The target is an unannotated protein from Actinomycetes.

Target sequence: MRRAAFTRLLAIAAPVPASMLATEVGLTEGQVEAELGRLAASGAISRDDSGAVVAAGGLAVTPARHRLLLGGHGYWTWCAFDGIGIPAALELDAVLDTRCPACGAGLRITITAGNPPAGSPVVGWLPGGPCTNVQDDFCPEANLFCTEAHRATWRQTAGDPPGTAATLYALAETGRQVWADLT

Starting minibinder sequence: RRARVRRMRREASRTLRDIRRRAPRTRAGRRLLRFLEHLFDIIMNSSSERAVSHSYGIFMFTVMMYLMLYN

Modelled complex:
């Protein structure tokens, strides 16, 4: 179900009806609703009022914090990490538009065939705290920063939350592993 | 400080065993395990507490994201 939801979101760049997923995976309507309900409760997907899937695996077709242009289509992502990792795993060209939380500056990351810019001073944050729901517990802190100095200032101001800094290269390498089975 | 490193190593060991059981026997699953085992080697064998802590952070985040996407 997760792979089917992600693949359909990626292919159509629009809400995916539950009936389409039921047909693709060979489940009854009741079985699909049970599985989608379980996935939504864990934060693995999001659904709209009609029950269509609007986000899965960090990729969204409704507004979120990060804008991702990928394969000729417009999406959003839950975390900045998703916006680096998904194109890396797909080996596709992309543009990620996000914002540095320390200074408020817009950040545009151009990804070429899944590779972020070499030598970029941009740093990401990988939260290390407990997680019950990725969208609630990780994504608010999982941002990009203009530089390591901005990342460090943010962490101090935020009360030194647990986690680690990562280069764009490290985010891409991690993303290739994380999204490998969805693609 | 030494207790923190011992805790990280113990948690990483436990987590790697769990992922080995759960990871699919596919090319993607083997790639994930290779990546995690590389980080695990740094966690267990580096004399630099900063390197241990950094590799542990990436290791645990990777596992958490993987479990979120596939469970």
């Amino acid at each position: 179900m997760r792979r089917a939801a992600f693949t359909r979101l990626l292919a159509i760049a629009a809400p995916v009806p539950a009936s389409m997923l039921a047909t693709e995976v060979g489940l009854t309507e009741g079985q699909v609703e049970a599985e989608l309900g379980r996935l939504a409760a864990s934060g693995a997907i999001s659904r709209d009022d009609s029950g269509a899937v609007v986000a899965a695996g960090g990729l969204a077709v409704t507004p979120a914090r990060h804008r991702l242009l990928l394969g000729g289509h417009g999406y959003w992502t839950w975390c900045a990490f998703d916006g680096i990792g998904i194109p890396a795993a797909l080996e596709l060209d992309a543009v990620l538009d996000t914002r540095c939380p320390a200074c408020g500056a817009g950040l545009r990351i151009t990804i070429t065939a899944g590779n972020p810019p070499a030598g970029s001073p941009v740093v990401g944050w990988l939260p290390g705290g407990p997680c019950t729901n990725v969208q609630d517990d990780f994504c608010p802190e999982a941002n990009l920063f203009c530089t390591e100095a901005h990342r460090a200032t943010w962490r101090q101001t935020a009360g030194d939350p647990p986690g680690t800094a990562a280069t764009l290269y490290a985010l891409a390498e991690t993303g290739r592993q994380v999204w490998a089975d969805l693609t | 400080r030494r207790a923190r490193v011992r805790r990280m190593r113990r948690e990483a060991s436990r987590t790697l065993r769990d992922i080995r059981r759960r990871a699919p026997r596919t090319r993607a699953g083997r790639r994930l395990l290779r990546f995690l085992e590389h980080l695990f080697d740094i966690i267990m064998n580096s004399s630099s507490e900063r390197a241990v802590s950094h590799s542990y952070g990436i290791f645990m985040f990777t596992v958490m994201m993987y479990l979120m996407l596939y469970n």

All structures and binding outcomes described here are computed predictions, not experimental observations.

## Trial 1: M68Y

Q: With the starting binder as the baseline, what does M68Y in helix 3 do?

A: Predicted affinity is essentially unchanged, so methionine stays. Tyrosine keeps the contact with target V134 and the backbone hydrogen bond to target R2. It also reaches target G43 and A44, hydrogen-bonding to the G43 backbone, without evident benefit.

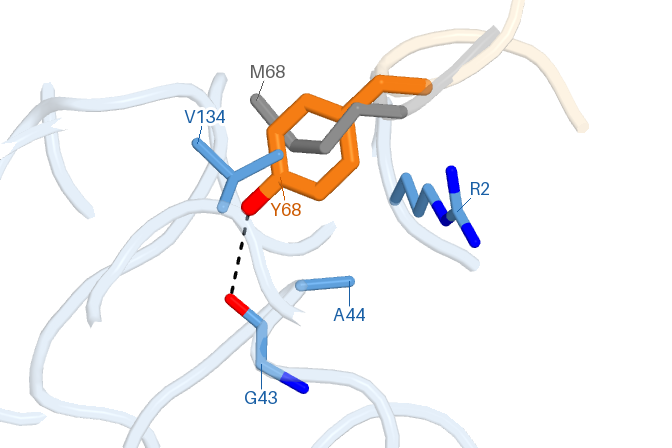
M68Y, with the old side chain in gray, the new one in orange, and target R2, G43, A44 and V134 in blue. Throughout, dashed lines are the polar contacts of just the one model drawn; the description keeps to bonds found in a majority of the models.

## Trial 2: R31K

Q: Does R31K, exchanging positive side chains in helix 2, matter?

A: The change is computed to be neutral and is not kept. Lysine touches target Q177 as arginine does, although binder F61 loses contact with target F138.

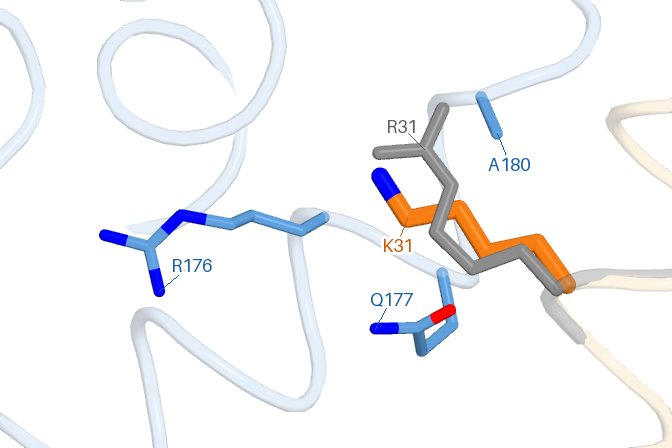
R31K beside target R176, Q177 and A180.

## Trial 3: R31P, M68Q, L69K

Q: What happens when R31P in helix 2 joins M68Q and L69K in helix 3?

A: Predicted affinity decreases sharply, and the baseline stands. The variant cannot be placed reliably. Proline may disrupt the helix, and lysine may suit leucine's hydrophobic site at target V178, W179 and L182 poorly, but neither effect is isolated.

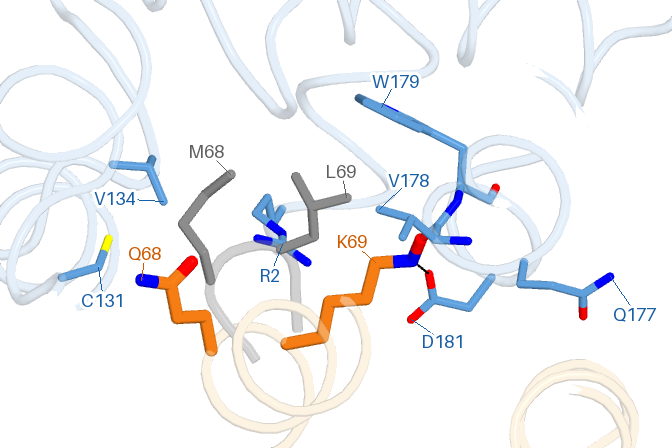
L69K and M68Q with target R2, V134, V178 and W179.

## Trial 4: M68F

Q: How does the aromatic change M68F fare?

A: It is predicted to stabilize the complex and enters the baseline. Phenylalanine retains methionine's interactions with target R2 and V134 and adds target G43, A44 and W78, suggesting that the ring fills this site better. Binder F35 also gains contact with target E173, and binder M65 with target V134.

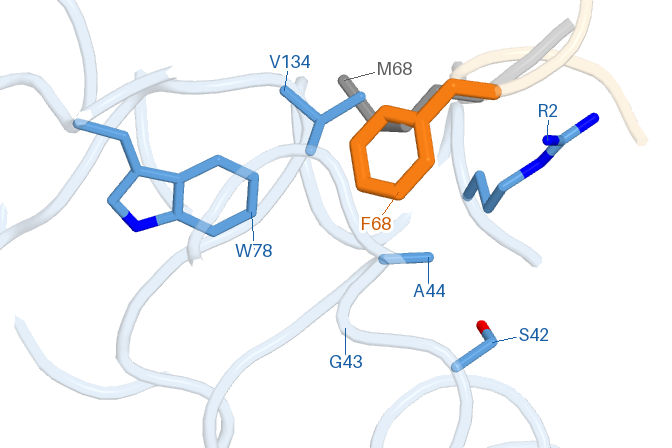
M68F among target G43, A44, W78 and V134.

## Trial 5: T62I

Q: What follows from T62I in helix 3?

A: It is expected to hurt greatly, so threonine stays. Threonine rests against target T174, whereas the variant has no dependable placement. The larger isoleucine may crowd this spot, or the lost hydroxyl may matter.

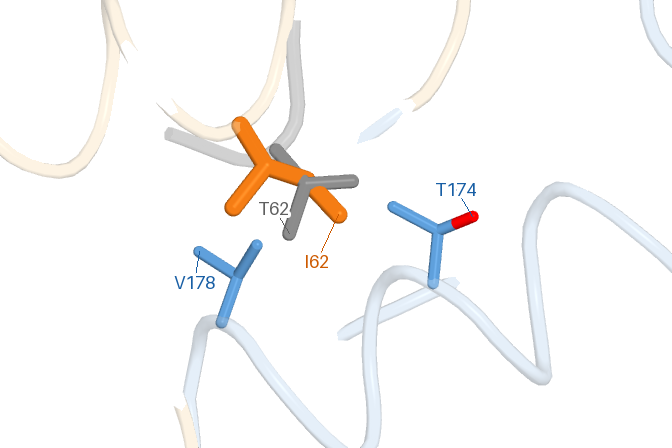
T62I near target T174 and V178.

## Trial 6: F35Y

Q: What does adding a hydroxyl through F35Y in helix 2 do?

A: Predicted affinity holds about level, and the baseline stands. Both rings lie against target E173, T174 and Q177. Tyrosine adds a hydrogen bond to T174, which may only repay the cost of taking its hydroxyl out of water.

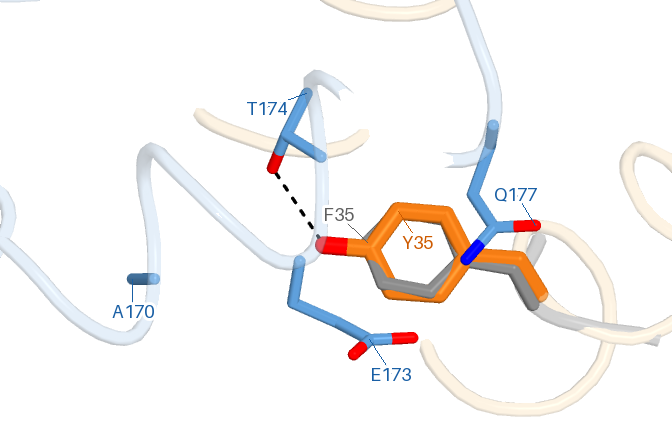
F35Y with target E173, T174 and Q177.

## Trial 7: F68V

Q: How does the smaller, branched side chain of F68V compare?

A: The modelled interface deteriorates severely, so phenylalanine stays. Valine still touches target V134 but loses target G43, A44 and W78 and the backbone hydrogen bond to target R2. It is probably too short to span the site. Binder T62 also loses contact with target T174.

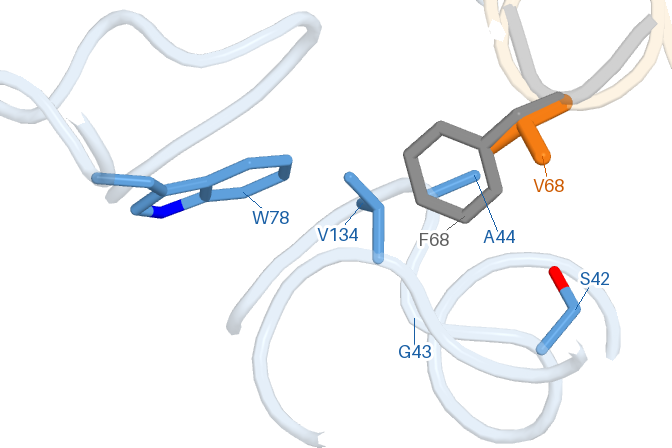
F68V among target G43, A44, W78 and V134.

## Trial 8: G57S

Q: What is the effect of G57S in the binder's helix 3?

A: It is computed to be highly unfavorable and is dropped. Glycine only grazes target T164, and the serine variant has no trustworthy bound arrangement. The contacts do not explain so large a loss.

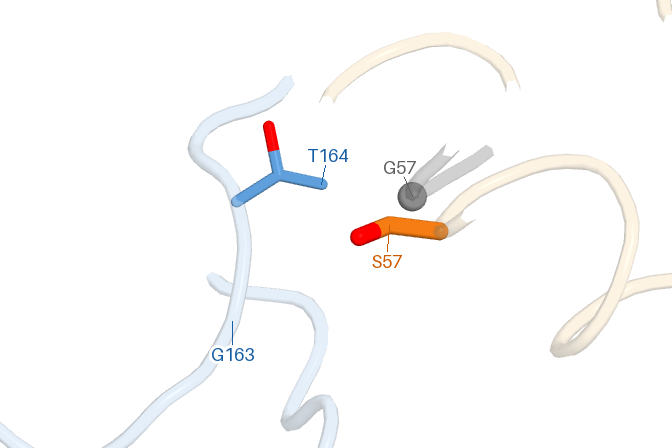
Binder G57S beside target G163 and T164.

## Trial 9: A28L, H54L, L69V

Q: How does A28L in helix 2 combine with H54L and L69V in helix 3?

A: The set is predicted to destabilize the complex greatly and is discarded. In the baseline, A28 meets target A180 and D181, H54 hydrogen-bonds to target T164 and A165, and L69 nestles against target V178, W179 and L182. Crowding, lost hydrogen bonds or poorer filling could each contribute, but the variant's position is too uncertain to tell.

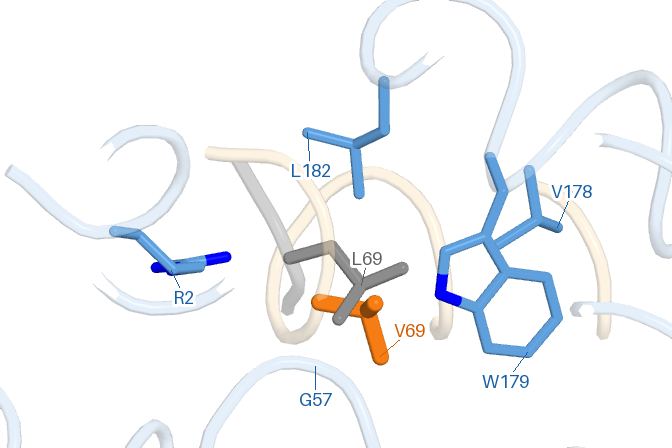
L69V with target G57, V178, W179 and L182.

## Trial 10: F68G

Q: What happens when F68G removes the side chain?

A: Predicted affinity decreases steeply, and the baseline is retained. No reliable complex emerges. Glycine cannot replace the ring against target G43, A44, W78 and V134, and its flexibility may also loosen helix 3.

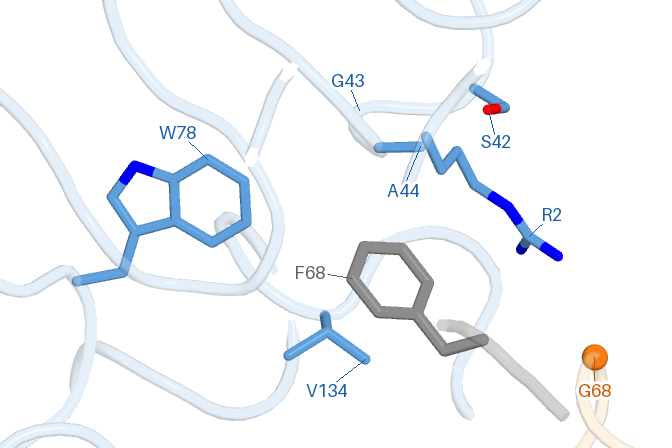
F68G laid onto the earlier design's pose, with target G43, A44, W78 and V134.

## Trial 11: L69F

Q: What does a ring do at the neighboring position, through L69F?

A: It is expected to hurt, so leucine stays. Phenylalanine meets the same target residues, including G57, V178, W179 and L182. However, binder F68 loses target R2 and W78, and binder T62 loses target T174, suggesting that the extra bulk displaces the helix.

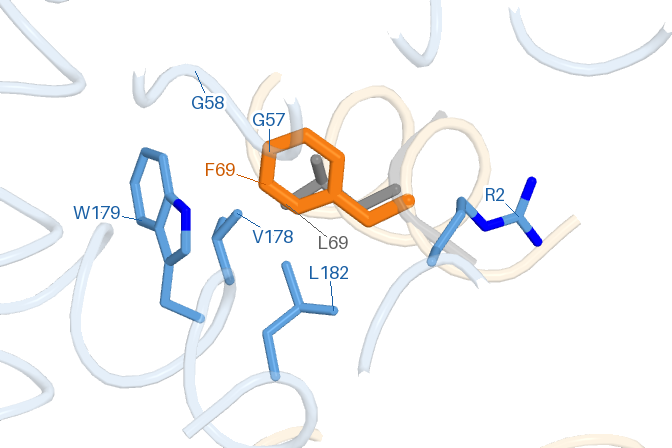
L69F among target G57, V178, W179 and L182.

## Trial 12: M65Y

Q: How does M65Y in helix 3 affect the complex?

A: The modelled interface improves, and Y65 joins the baseline. Tyrosine keeps methionine's contacts with target F81, V134, V178 and W179 and adds a hydrogen bond to target D82. A ring tipped with a hydroxyl seems to suit this hydrophobic pocket containing an acid, even though binder L69 loses target V178.

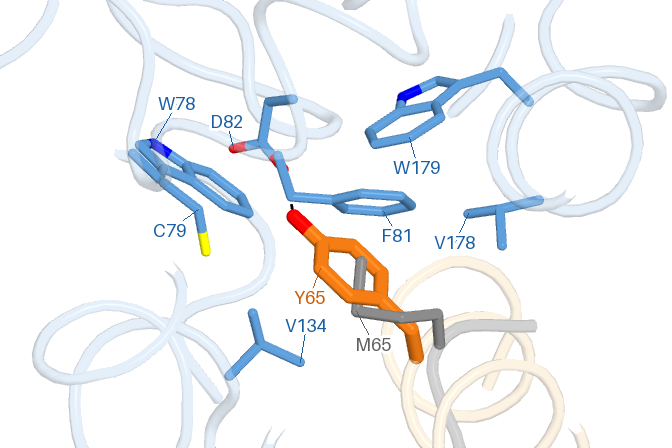
M65Y with target F81, D82, V134, V178 and W179.

## Trial 13: L39H, M64Q, Y70N

Q: What comes of L39H in helix 2 together with M64Q and Y70N in helix 3?

A: Predicted affinity increases, and all three changes carry forward. Position 39 has no persistent target contact before or after. Q64 keeps methionine's contact with target F138, adds target C131, and hydrogen-bonds to the target backbone at G129 and C131.

N70 keeps tyrosine's hydrogen bond to the target V178 backbone but gives up target D181 and L182. Meanwhile, binder Y66 and L69 gain contact with target V178. Glutamine's amide plausibly suits the target's loop backbone, but no single change can take the credit.

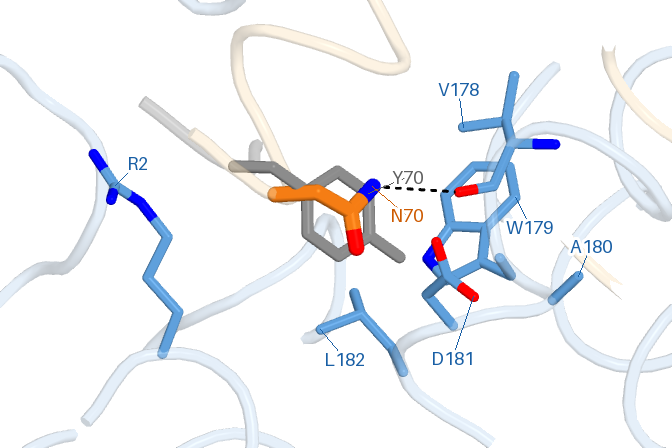
Y70N beside target V178, D181 and L182.

## Trial 14: H54M, T62Y, Y65L

Q: How do H54M, T62Y and Y65L, all in helix 3, fare together?

A: They are computed to be strongly unfavorable and are not kept. The variant has no credible placement. Methionine and leucine cannot reproduce the side-chain hydrogen bonds to target T164, A165 and D82, and tyrosine may crowd target T174. Their separate contributions are unknown.

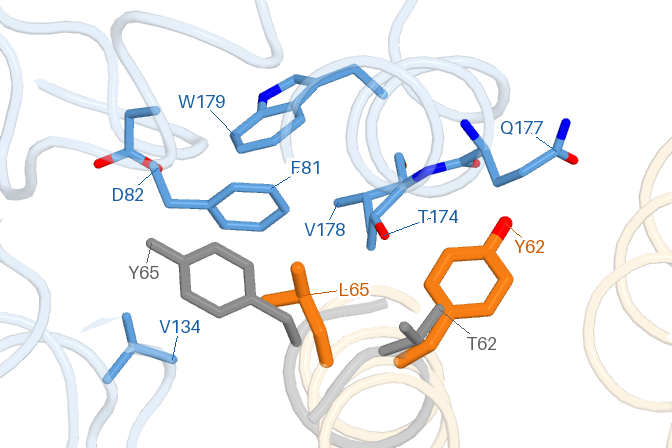
Y65L and T62Y with target F81, D82, T174 and W179.

## Trial 15: G57Y

Q: What does a large side chain do in the binder change G57Y?

A: Predicted affinity barely moves, so glycine stays. Where glycine only brushes target T164, tyrosine lies against target G128, P162, G163 and T164. Since this ring is tolerated, simple crowding is unlikely to explain the serine result.

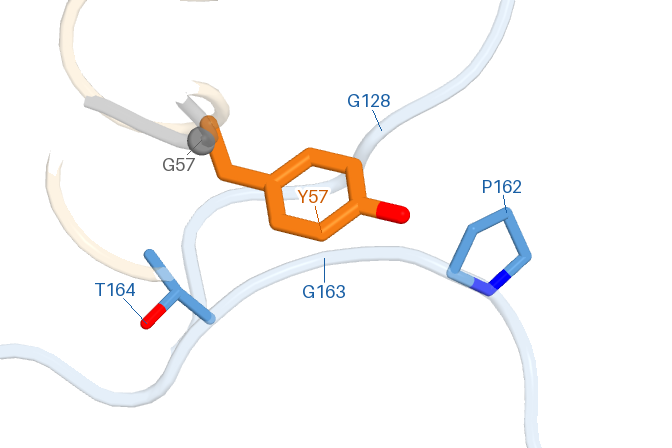
Binder G57Y with target G128, P162, G163 and T164.

## Trial 16: F68Q

Q: What happens when F68Q replaces the ring with an amide?

A: The change is expected to make little difference, and F68 remains. In this baseline, the ring touches target G43, A44, W78, T132, N133 and V134. Glutamine keeps only V134, but hydrogen-bonds to that residue's backbone and, through its own backbone, to target R2. These polar interactions may offset the lost packing.

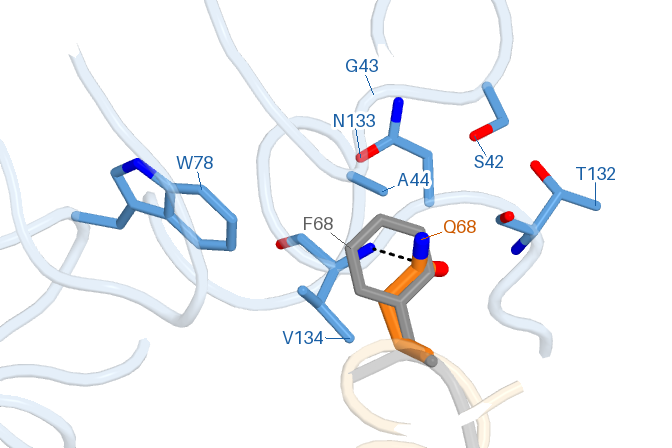
F68Q among target G43, W78, T132, N133 and V134.

## Trial 17: L32F

Q: Does L32F in helix 2 alter the prediction?

A: It is computed to be roughly neutral, leaving the baseline in place. Both side chains only skim target Q177, so the ring probably has little to engage.

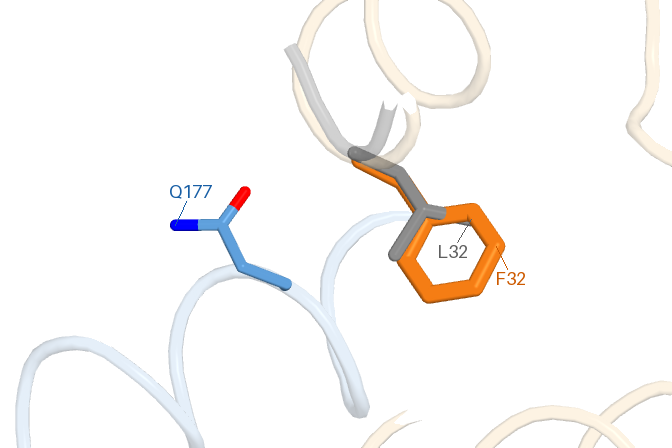
L32F near target Q177.

## The resulting design

The best design comes from trial 13 and carries L39H, M64Q, M65Y, M68F and Y70N. Its predicted affinity is far higher than that of the start, and its interface is modelled with confidence.

Final sequence: RRARVRRMRREASRTLRDIRRRAPRTRAGRRLLRFLEHHFDIIMNSSSERAVSHSYGIFMFTVQYYLFLNN

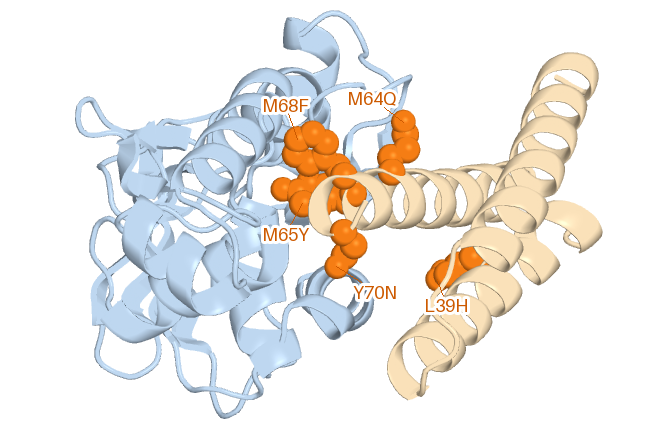
The whole final complex, with the target in pale blue, the binder in pale orange and the side chains that differ from the start as orange spheres.

## What the predictions favor

Binder helix 3 carries most of the interface, including F61 against target F81, L126 and F138, with support from binder A28 and F35 in helix 2. The predictions favor tyrosine at 65, combining hydrophobic packing with a hydrogen bond to target D82, and leucine over phenylalanine at 69. Position 68 appears to need reach: phenylalanine outperforms methionine, tyrosine does not, and glutamine roughly matches phenylalanine in the later baseline. Binder H39, Q64 and N70 are favored as a group.

The predictions argue against valine or glycine at binder position 68, isoleucine at 62 and serine at 57. They support keeping the small, polar T62 and, less certainly, the hydrogen-bonding H54, which is only changed in combination. Extra contacts from tyrosine at 35 or 57 bring no clear predicted gain.